The target is the flagellar protein FliT from Paenibacillus.

Target sequence: MDNLIQELEKLCFAIISRIGEVSYEELLEYTEKRQPVLDKMAIMISENPLTPDQKKGVKNILQNDQEIQSRMIDYKLEASNWLRQRDAVKVQRNAYESSYSFDSMIMDQRK

Starting nanobody, numbered sequentially along the chain: QVQLQESGGGLVQAGGSLRLSCAASGSISSSARMGWYRQAPGKQRELVAVIWTGLPLYADSVKGRFTISRDNAKNTVYLQMDSLRPEDTAVYYCNALELSRRNLDYWGQGTQVTVSS

Modelled complex:
């Protein structure tokens, strides 16, 4: 358990130290590297009671992991919003052009 | 506009202690990542301690000797440095990073810490 906590601490420190500079791809790499560590921790917890110090250590480092996951979610939301804005502008131009062609028709509103 | 001001640096003998303070002028979110960096002569700036929304993390070289803490009511972050070694000699910089659509990165001017053997 202590080795797993230390491994996750090193991974978390490396990312959080650069959190303003990291790319989405670096956050994905972190997620892939840390997942086996979390899986092993979960198995050990299910099989054996943790000491009070180990419980505290696990809780603390999982909060740091949650910070990193929250940042990755923010990147996904920013990227999704940008793509939606581009697609919405494209759809609005197409709807405007179609509306110009269908002056006498009732159209389904897409906005 | 945010400005960071460090204080508490100075000369201390090995084994001694210092407490650095970083006061922010202006508004910094309670969810900003706060940290202490240091730069020794001829070396690259390195992160020493960081506190974000979770618990503090430390570089291996200072773990167990240094403690970062944050007082949001005073808009201040602290670095307690115990069991100081000559290799801890550096200029120490306070950093605040607000993560948003556009990251806002603030740096202090630095405070000299010198540890004599």
């Amino acid at each position: 358990m202590d080795n797993l906590i230390q491994e996750l601490e090193k991974l978390c420190f490396a990312i959080i130290s650069r959190i303003g500079e990291v790319s989405y791809e670096e956050l994905l790499e972190y997620t892939e590297k840390r997942q086996p560590v979390l899986d092993k921790m979960a198995i050990m917890i299910s099989e054996n009671p943790l000491t009070p110090d180990q419980k505290k250590g696990v809780k603390n480092i999982l909060q740091n992991d949650q910070e990193i996951q929250s940042r990755m979610i923010d990147y996904k939301l920013e990227a999704s919003n940008w793509l939606r804005q581009r697609d919405a502008v494209k759809v609005q131009r197409n709807a405007y052009e179609s509306s110009y062609s269908f002056d006498s028709m009732i159209m389904d509103q897409r906005k | 506009q945010v400005q960071l001001q460090e204080s508490g640096g100075g000369l201390v003998q090995a084994g001694g202690s210092l407490r650095l303070s970083c006061a922010a002028s202006g508004s910094i979110s309670s969810s900003a990542r706060m940290g202490w960096y240091r730069q020794a002569p001829g070396k690259q700036r390195e992160l020493v301690a960081v506190i974000w929304t979770g618990l503090p993390l430390y570089a291996d070289s200072v773990k167990g000797r240094f403690t970062i803490s944050r007082d949001n009511a005073k808009n201040t972050v602290y670095l307690q440095m115990d069991s100081l070694r000559p290799e801890d000699t550096a200029v120490y910089y306070c950093n605040a990073l607000e993560l948003s659509r556009r990251n806002l990165d603030y740096w202090g001017q630095g405070t000299q810490v010198t540890v004599s053997s």

All structures and binding outcomes here are computed, not measured.

The first trial makes two substitutions in the nanobody's CDR2, V50M and A59F. V50 rests against target F13 and I16, and A59 against the same phenylalanine. For this pair, predicted binding is much lower, and the starting sequence remains the working design. No reliable complex emerges. Both replacements are hydrophobic but larger, so they may crowd the target helix.

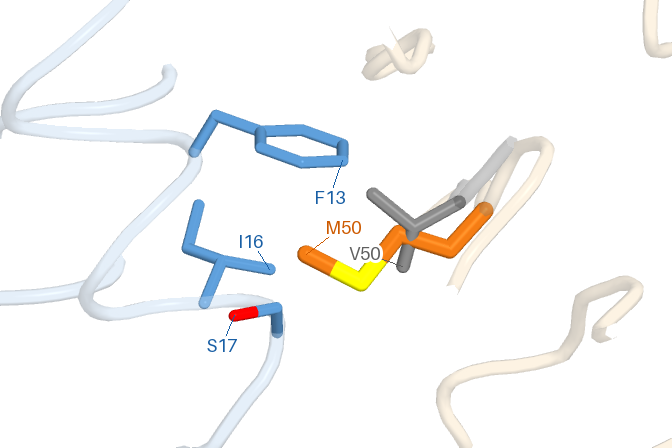
V50M overlaid on the earlier pose near target F13, I16 and S17, with the old side chain gray, the new one orange and target residues blue. The close-ups each come from a single predicted structure, whose polar contacts are dashed; the text follows the consensus of the predictions, so the two can differ.

Trial 2 combines T53G in CDR2 with S100G in CDR3. T53 lies against target E67 and hydrogen-bonds to it through both backbone and side chain, while S100 has no consistent partner. The variant's modelled binding falls far behind that of the working design. Its placement is uncertain. Glycine makes loops more flexible, which can raise the cost of binding, but neither substitution is tested alone.

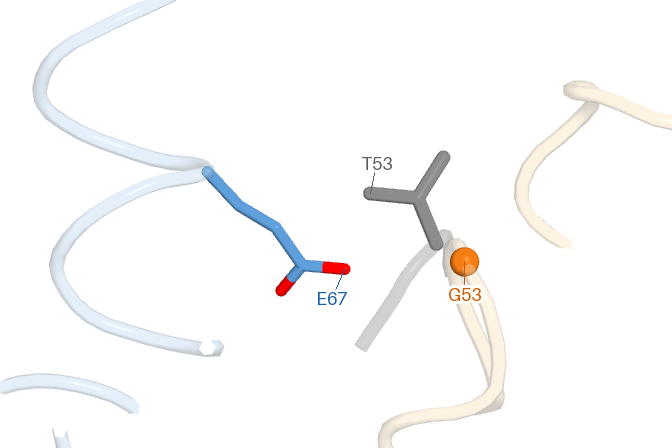
T53G overlaid on the earlier pose beside target E67.

Trial 3 introduces G54Q, L97M and S100Y. The G54 backbone hydrogen-bonds to target E67, L97 in CDR3 grazes target I19 and G20, and S100 makes no lasting contact. This variant is predicted to associate far less readily than the working design. All three positions gain bulk or reach, but without a dependable bound structure the cause stays open.

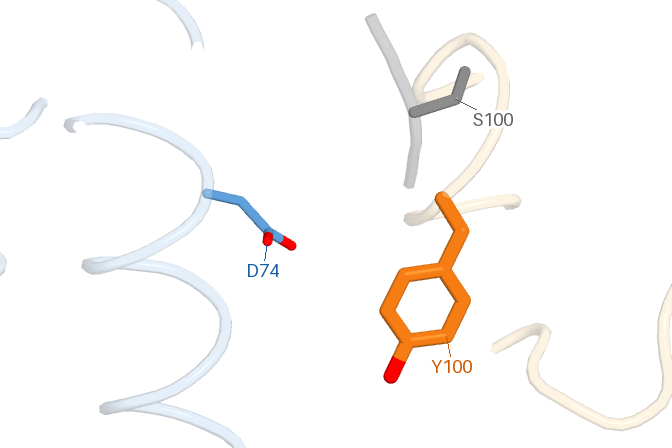
S100Y overlaid on the earlier pose near target D74.

Trial 4 pairs T53G with L55G. T53 holds its hydrogen bonds to target E67, while L55 leans on target N60 and bonds through its backbone to target N64. With these substitutions, the predicted interaction is reinforced, and both enter the working design.

The G55 backbone now hydrogen-bonds to target N60 as well as N64, and binder W52 gains packing against target I68. In exchange, G53 only brushes target E67, and G54 loses its bond to that residue. The run of glycines may let CDR2 settle differently against the helix. T53G also appears in trial 2, so its accompanying substitution evidently matters.

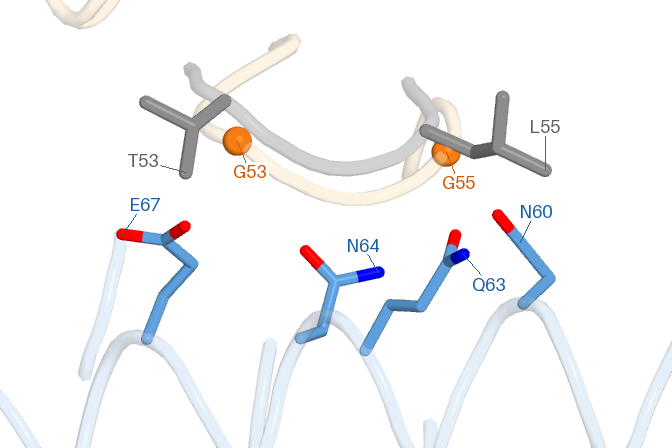
L55G and T53G with target N60, Q63, N64 and E67.

Trial 5 makes G53R, G54L and L97F. The old contacts are all light: G53 with target E67, G54 with target N60, Q63, N64 and E67, and L97 with target I19 and G20. Once these changes are made, recognition of the target is expected to deteriorate sharply. No convincing binding mode is found. Arginine could in principle pair with the target's glutamate, but so much added bulk may keep the loops from seating.

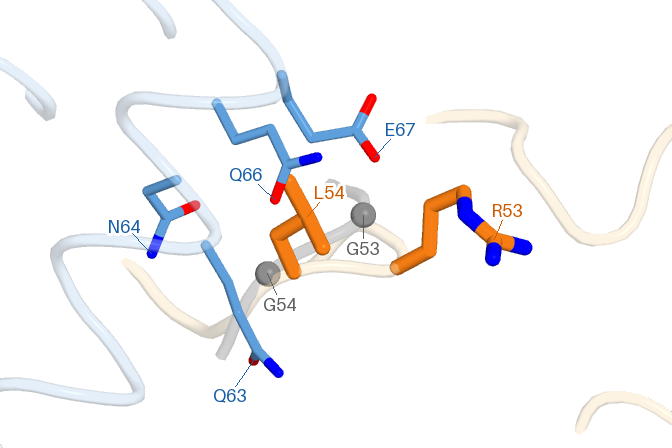
G54L and G53R overlaid on the earlier pose near target Q63, N64, Q66 and E67.

Trial 6 tests G53A and G55N. G53 skims target E67, and the G55 backbone bonds to target N60 and N64. For this combination, computed binding is much lower. The nanobody cannot be placed reliably. Glycine allows backbone angles that most residues resist, so even modest side chains might disturb this part of the loop.

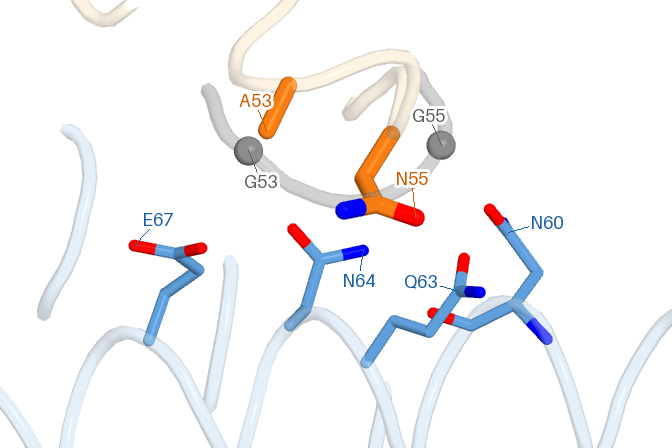
G55N and G53A overlaid on the earlier pose near target N60, Q63, N64 and E67.

Trial 7 brings together G54Q, L99T and R101T. G54 lightly meets target N60, Q63, N64 and E67. In CDR3, L99 sits against target I19 and R71, while R101 has no stable partner. Predicted binding trails that of the working design by a wide margin, and no clear pose results. The shorter, more polar threonine may forfeit leucine's packing, though the other changes could contribute.

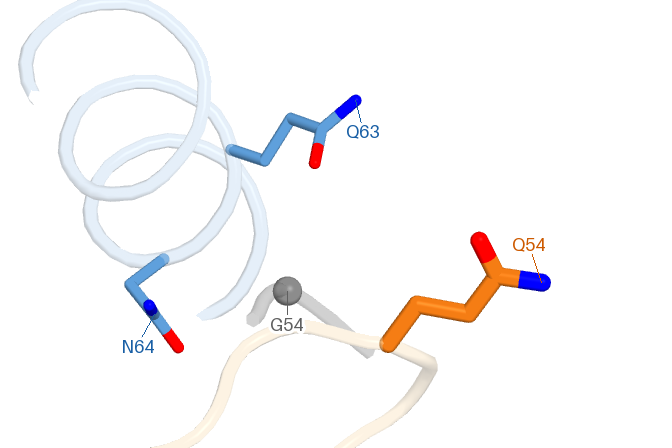
G54Q overlaid on the earlier pose beside target Q63 and N64.

Trial 8 makes P56F and A59P in CDR2. P56 just reaches target N60, and A59 rests on target F13. The variant is expected to associate more readily, and it becomes the working design.

F56 packs against target N60, and its backbone takes over the hydrogen bonds to target N60 and N64 from G55. P59 keeps the contact with target F13, while binder V50 loses its own. Proline has no backbone NH to donate, so removing it from position 56 may matter more than adding an aromatic ring. The new proline at 59 could also help by stiffening the chain.

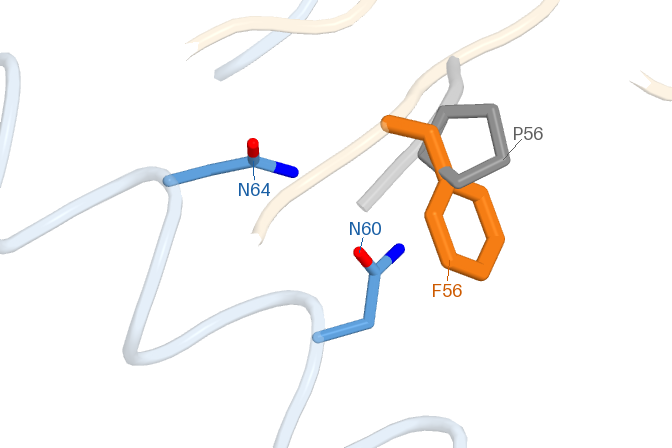
P56F with target N60 and N64.

Trial 9 combines G54Q, F56Q and L57A. G54 grazes target N60 and Q63, F56 holds target N60 and N64, and L57 lies among target E9, C12, F13, I16 and N64. Through these substitutions the modelled interaction is strengthened, and all three are carried forward.

Q54 packs against target Q63, and Q56 preserves the backbone hydrogen bonds, which therefore need no aromatic ring. A57 retains packing only with target F13, while framework residue D60 gains a salt bridge to target K10. A smaller residue at 57 may allow a better overall fit despite touching less. The presence of G54Q also shows that a substitution from losing combinations can belong to a winning one.

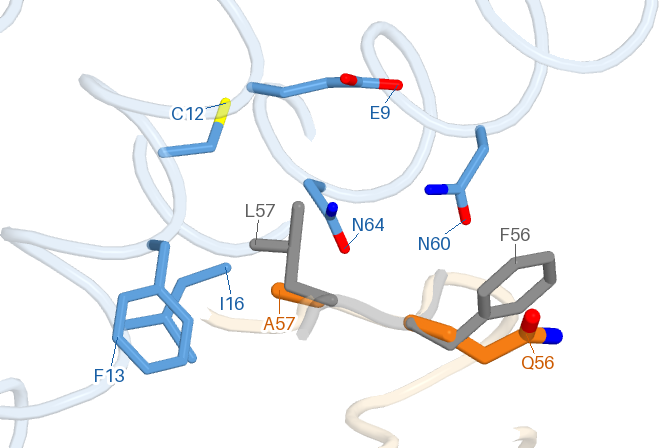
L57A and F56Q with target E9, C12, F13, I16, N60 and N64.

Trial 10 tests Q56A, A57L and N103P. The Q56 backbone bonds to target N60 and N64, A57 contacts target F13, and N103 in CDR3 hydrogen-bonds to the backbone of target G20. With these in place, recognition is predicted to worsen greatly.

L57 regains broad packing and binder V50 again meets target F13. However, A56 keeps only the bond to target N60, P103 merely rests on target G20, and binder L99 loses its packing with target R71. The added packing probably fails to repay the lost hydrogen bonds.

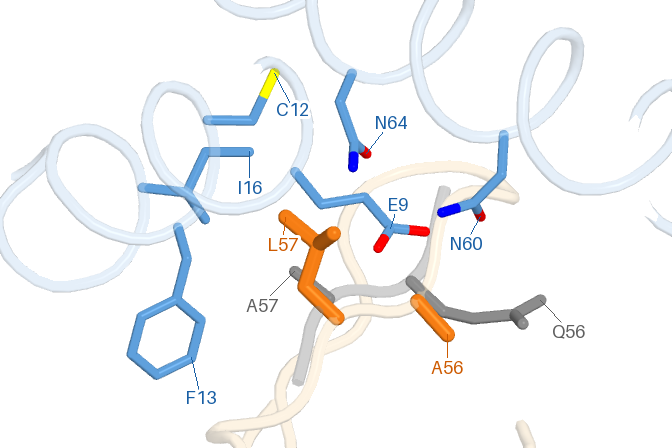
A57L and Q56A with target E9, C12, F13, I16, N60 and N64.

Trial 11 pairs Y58W in CDR2 with S100N. Y58 has only a glancing contact with target F13, as S100 now does with target R71. For these substitutions, predicted binding is far lower. W58 brushes target F13 and N60, N100 finds no regular partner, and the backbone of binder L99 gains a hydrogen bond to target R71. These contacts do not explain the drop.

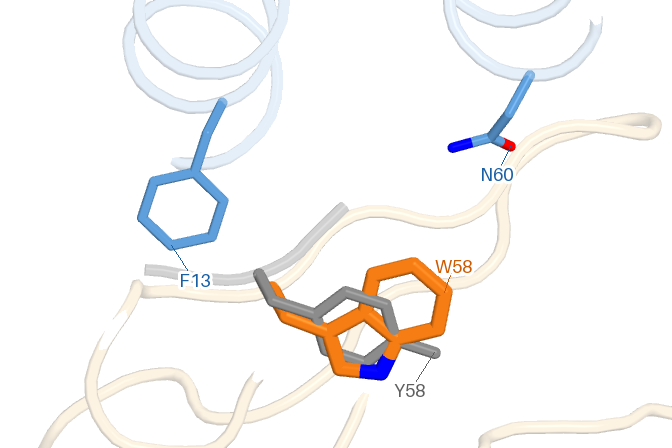
Y58W with target F13 and N60.

Trial 12 makes G55S and N103W. G55 lightly touches target N60, Q63 and N64, and N103 bonds to the backbone of target G20. Computed binding falls well short of the working design's, with no trustworthy pose. Serine may restrict the CDR2 backbone, or the bulky tryptophan may be unable to reproduce asparagine's hydrogen bond.

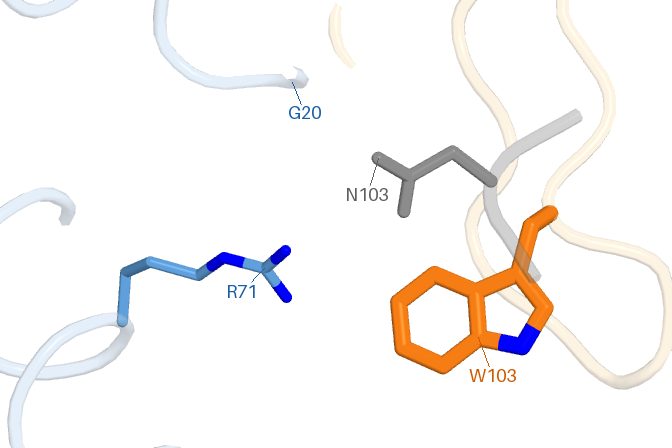
N103W overlaid on the earlier pose near target G20 and R71.

Trial 13 introduces A57N and L99E. A57 sits against target F13, and L99 against target I19 and R71. The variant is predicted to associate much less readily.

N57 keeps the packing on target F13 and adds hydrogen bonds to target N64 and the backbone of target E9, but binder Q56 loses its bond to target N64. E99 makes no persistent contact, even with the target's arginine. Charge seems a poor replacement for hydrophobic packing at 99, and N57 may compete with its neighbor for a partner.

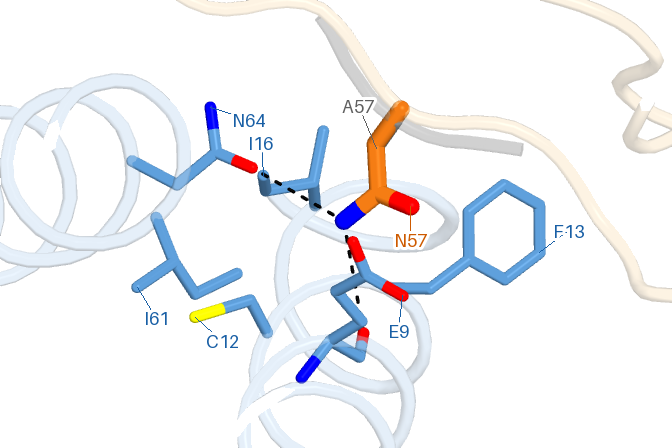
A57N with target E9, C12, F13, I16, I61 and N64.

Trial 14 combines G55S, A57L and L97D. G55 skims target N60, Q63 and N64, A57 meets target F13, and L97 grazes target I19 and G20. These changes severely undermine the predicted interaction, and the bound arrangement is unresolved. Aspartate may be costly beside a nonpolar patch, although both other substitutions have also appeared in losing variants.

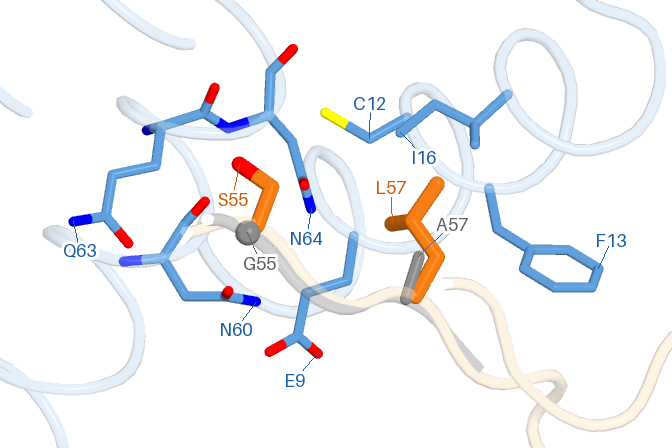
A57L and G55S overlaid on the earlier pose near target E9, C12, F13, I16, N60, Q63 and N64.

Trial 15 tests A57S and R101K. A57 rests on target F13, and in the working design R101 now forms a salt bridge with target E78. With both made, recognition is expected to continue about unaltered, and the working design is kept. S57 only brushes the target patch around F13, and K101 scarcely reaches target E78. Keeping a small residue and a positive charge may suffice, and a firm salt bridge here appears dispensable.

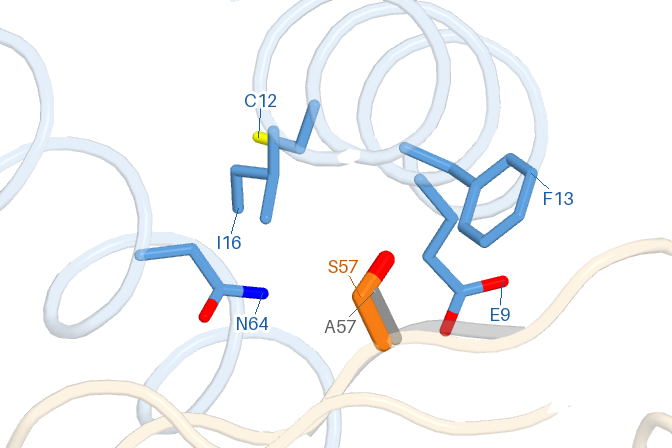
A57S with target E9, C12, F13, I16 and N64.

Trial 16 pairs W52S with G55V. W52 in CDR2 spans target I16, I19, E67 and I68, while G55 lightly meets target N60, Q63 and N64. For this pair, modelled binding is much lower. No credible complex forms in the prediction. Serine cannot cover the surface that tryptophan does, and branched valine may strain the loop.

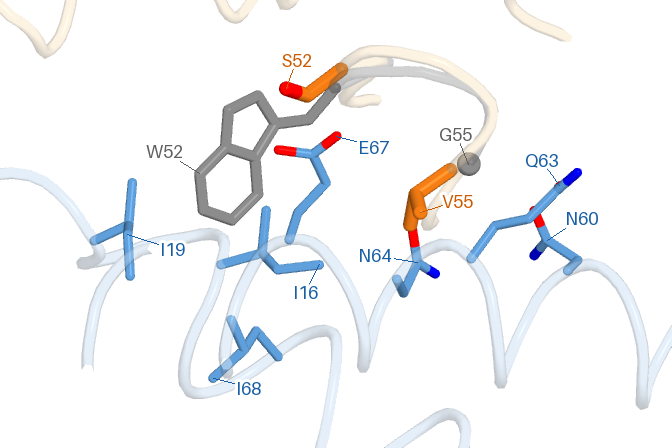
W52S and G55V overlaid on the earlier pose near target I16, I19, N60, Q63, N64, E67 and I68.

Trial 17 makes W52R, A57F and N103S. W52 covers target I16, I19, E67 and I68, A57 contacts target F13, and N103 bonds to the backbone of target G20. Predicted binding lags far behind that of the working design, and the pose is again uncertain. A charge among the target's isoleucines, crowding at 57 and a shorter reach at 103 are all plausible causes.

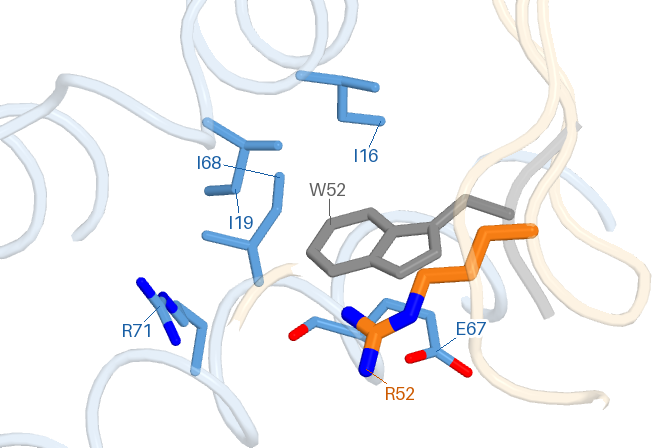
W52R overlaid on the earlier pose near target I16, I19, E67, I68 and R71.

The best design overall is the one from trial 9, with far better predicted binding than the starting nanobody. Relative to the start, it carries T53G, G54Q, L55G, P56Q, L57A and A59P.

Final sequence: QVQLQESGGGLVQAGGSLRLSCAASGSISSSARMGWYRQAPGKQRELVAVIWGQGQAYPDSVKGRFTISRDNAKNTVYLQMDSLRPEDTAVYYCNALELSRRNLDYWGQGTQVTVSS

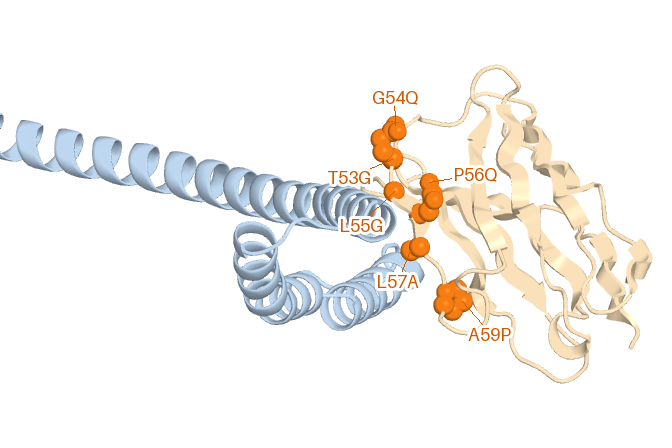
The whole final complex, with the target pale blue, the binder pale orange and side chains that differ from the start as orange spheres.

Against FliT, the predictions favor a binder with a hydrophobic center. A large aromatic residue at 52 covers target I16, I19 and I68, and an aliphatic one at 99 meets target I19 and R71. Binder V50 adds packing on target I16, while L47, A57 and P59 surround target F13. Polar contacts frame this center: binder R33 bonds to the target backbone at I16 and S17, and N103 does so at G20. Binder D60, K63 and R101 pair with target K10, E9 and E78, respectively.

In CDR2, the predictions favor glycine at 53 and 55, glutamine at 54 against target Q63, a backbone at 56 that can bond to target N60 and N64, and a small residue such as alanine or serine at 57. They disfavor variants that replace W52, L99 or N103, put side chains back on the two glycines, or enlarge 50 and 59 together. Because every trial changes several residues, these preferences hold most firmly for the combinations tested.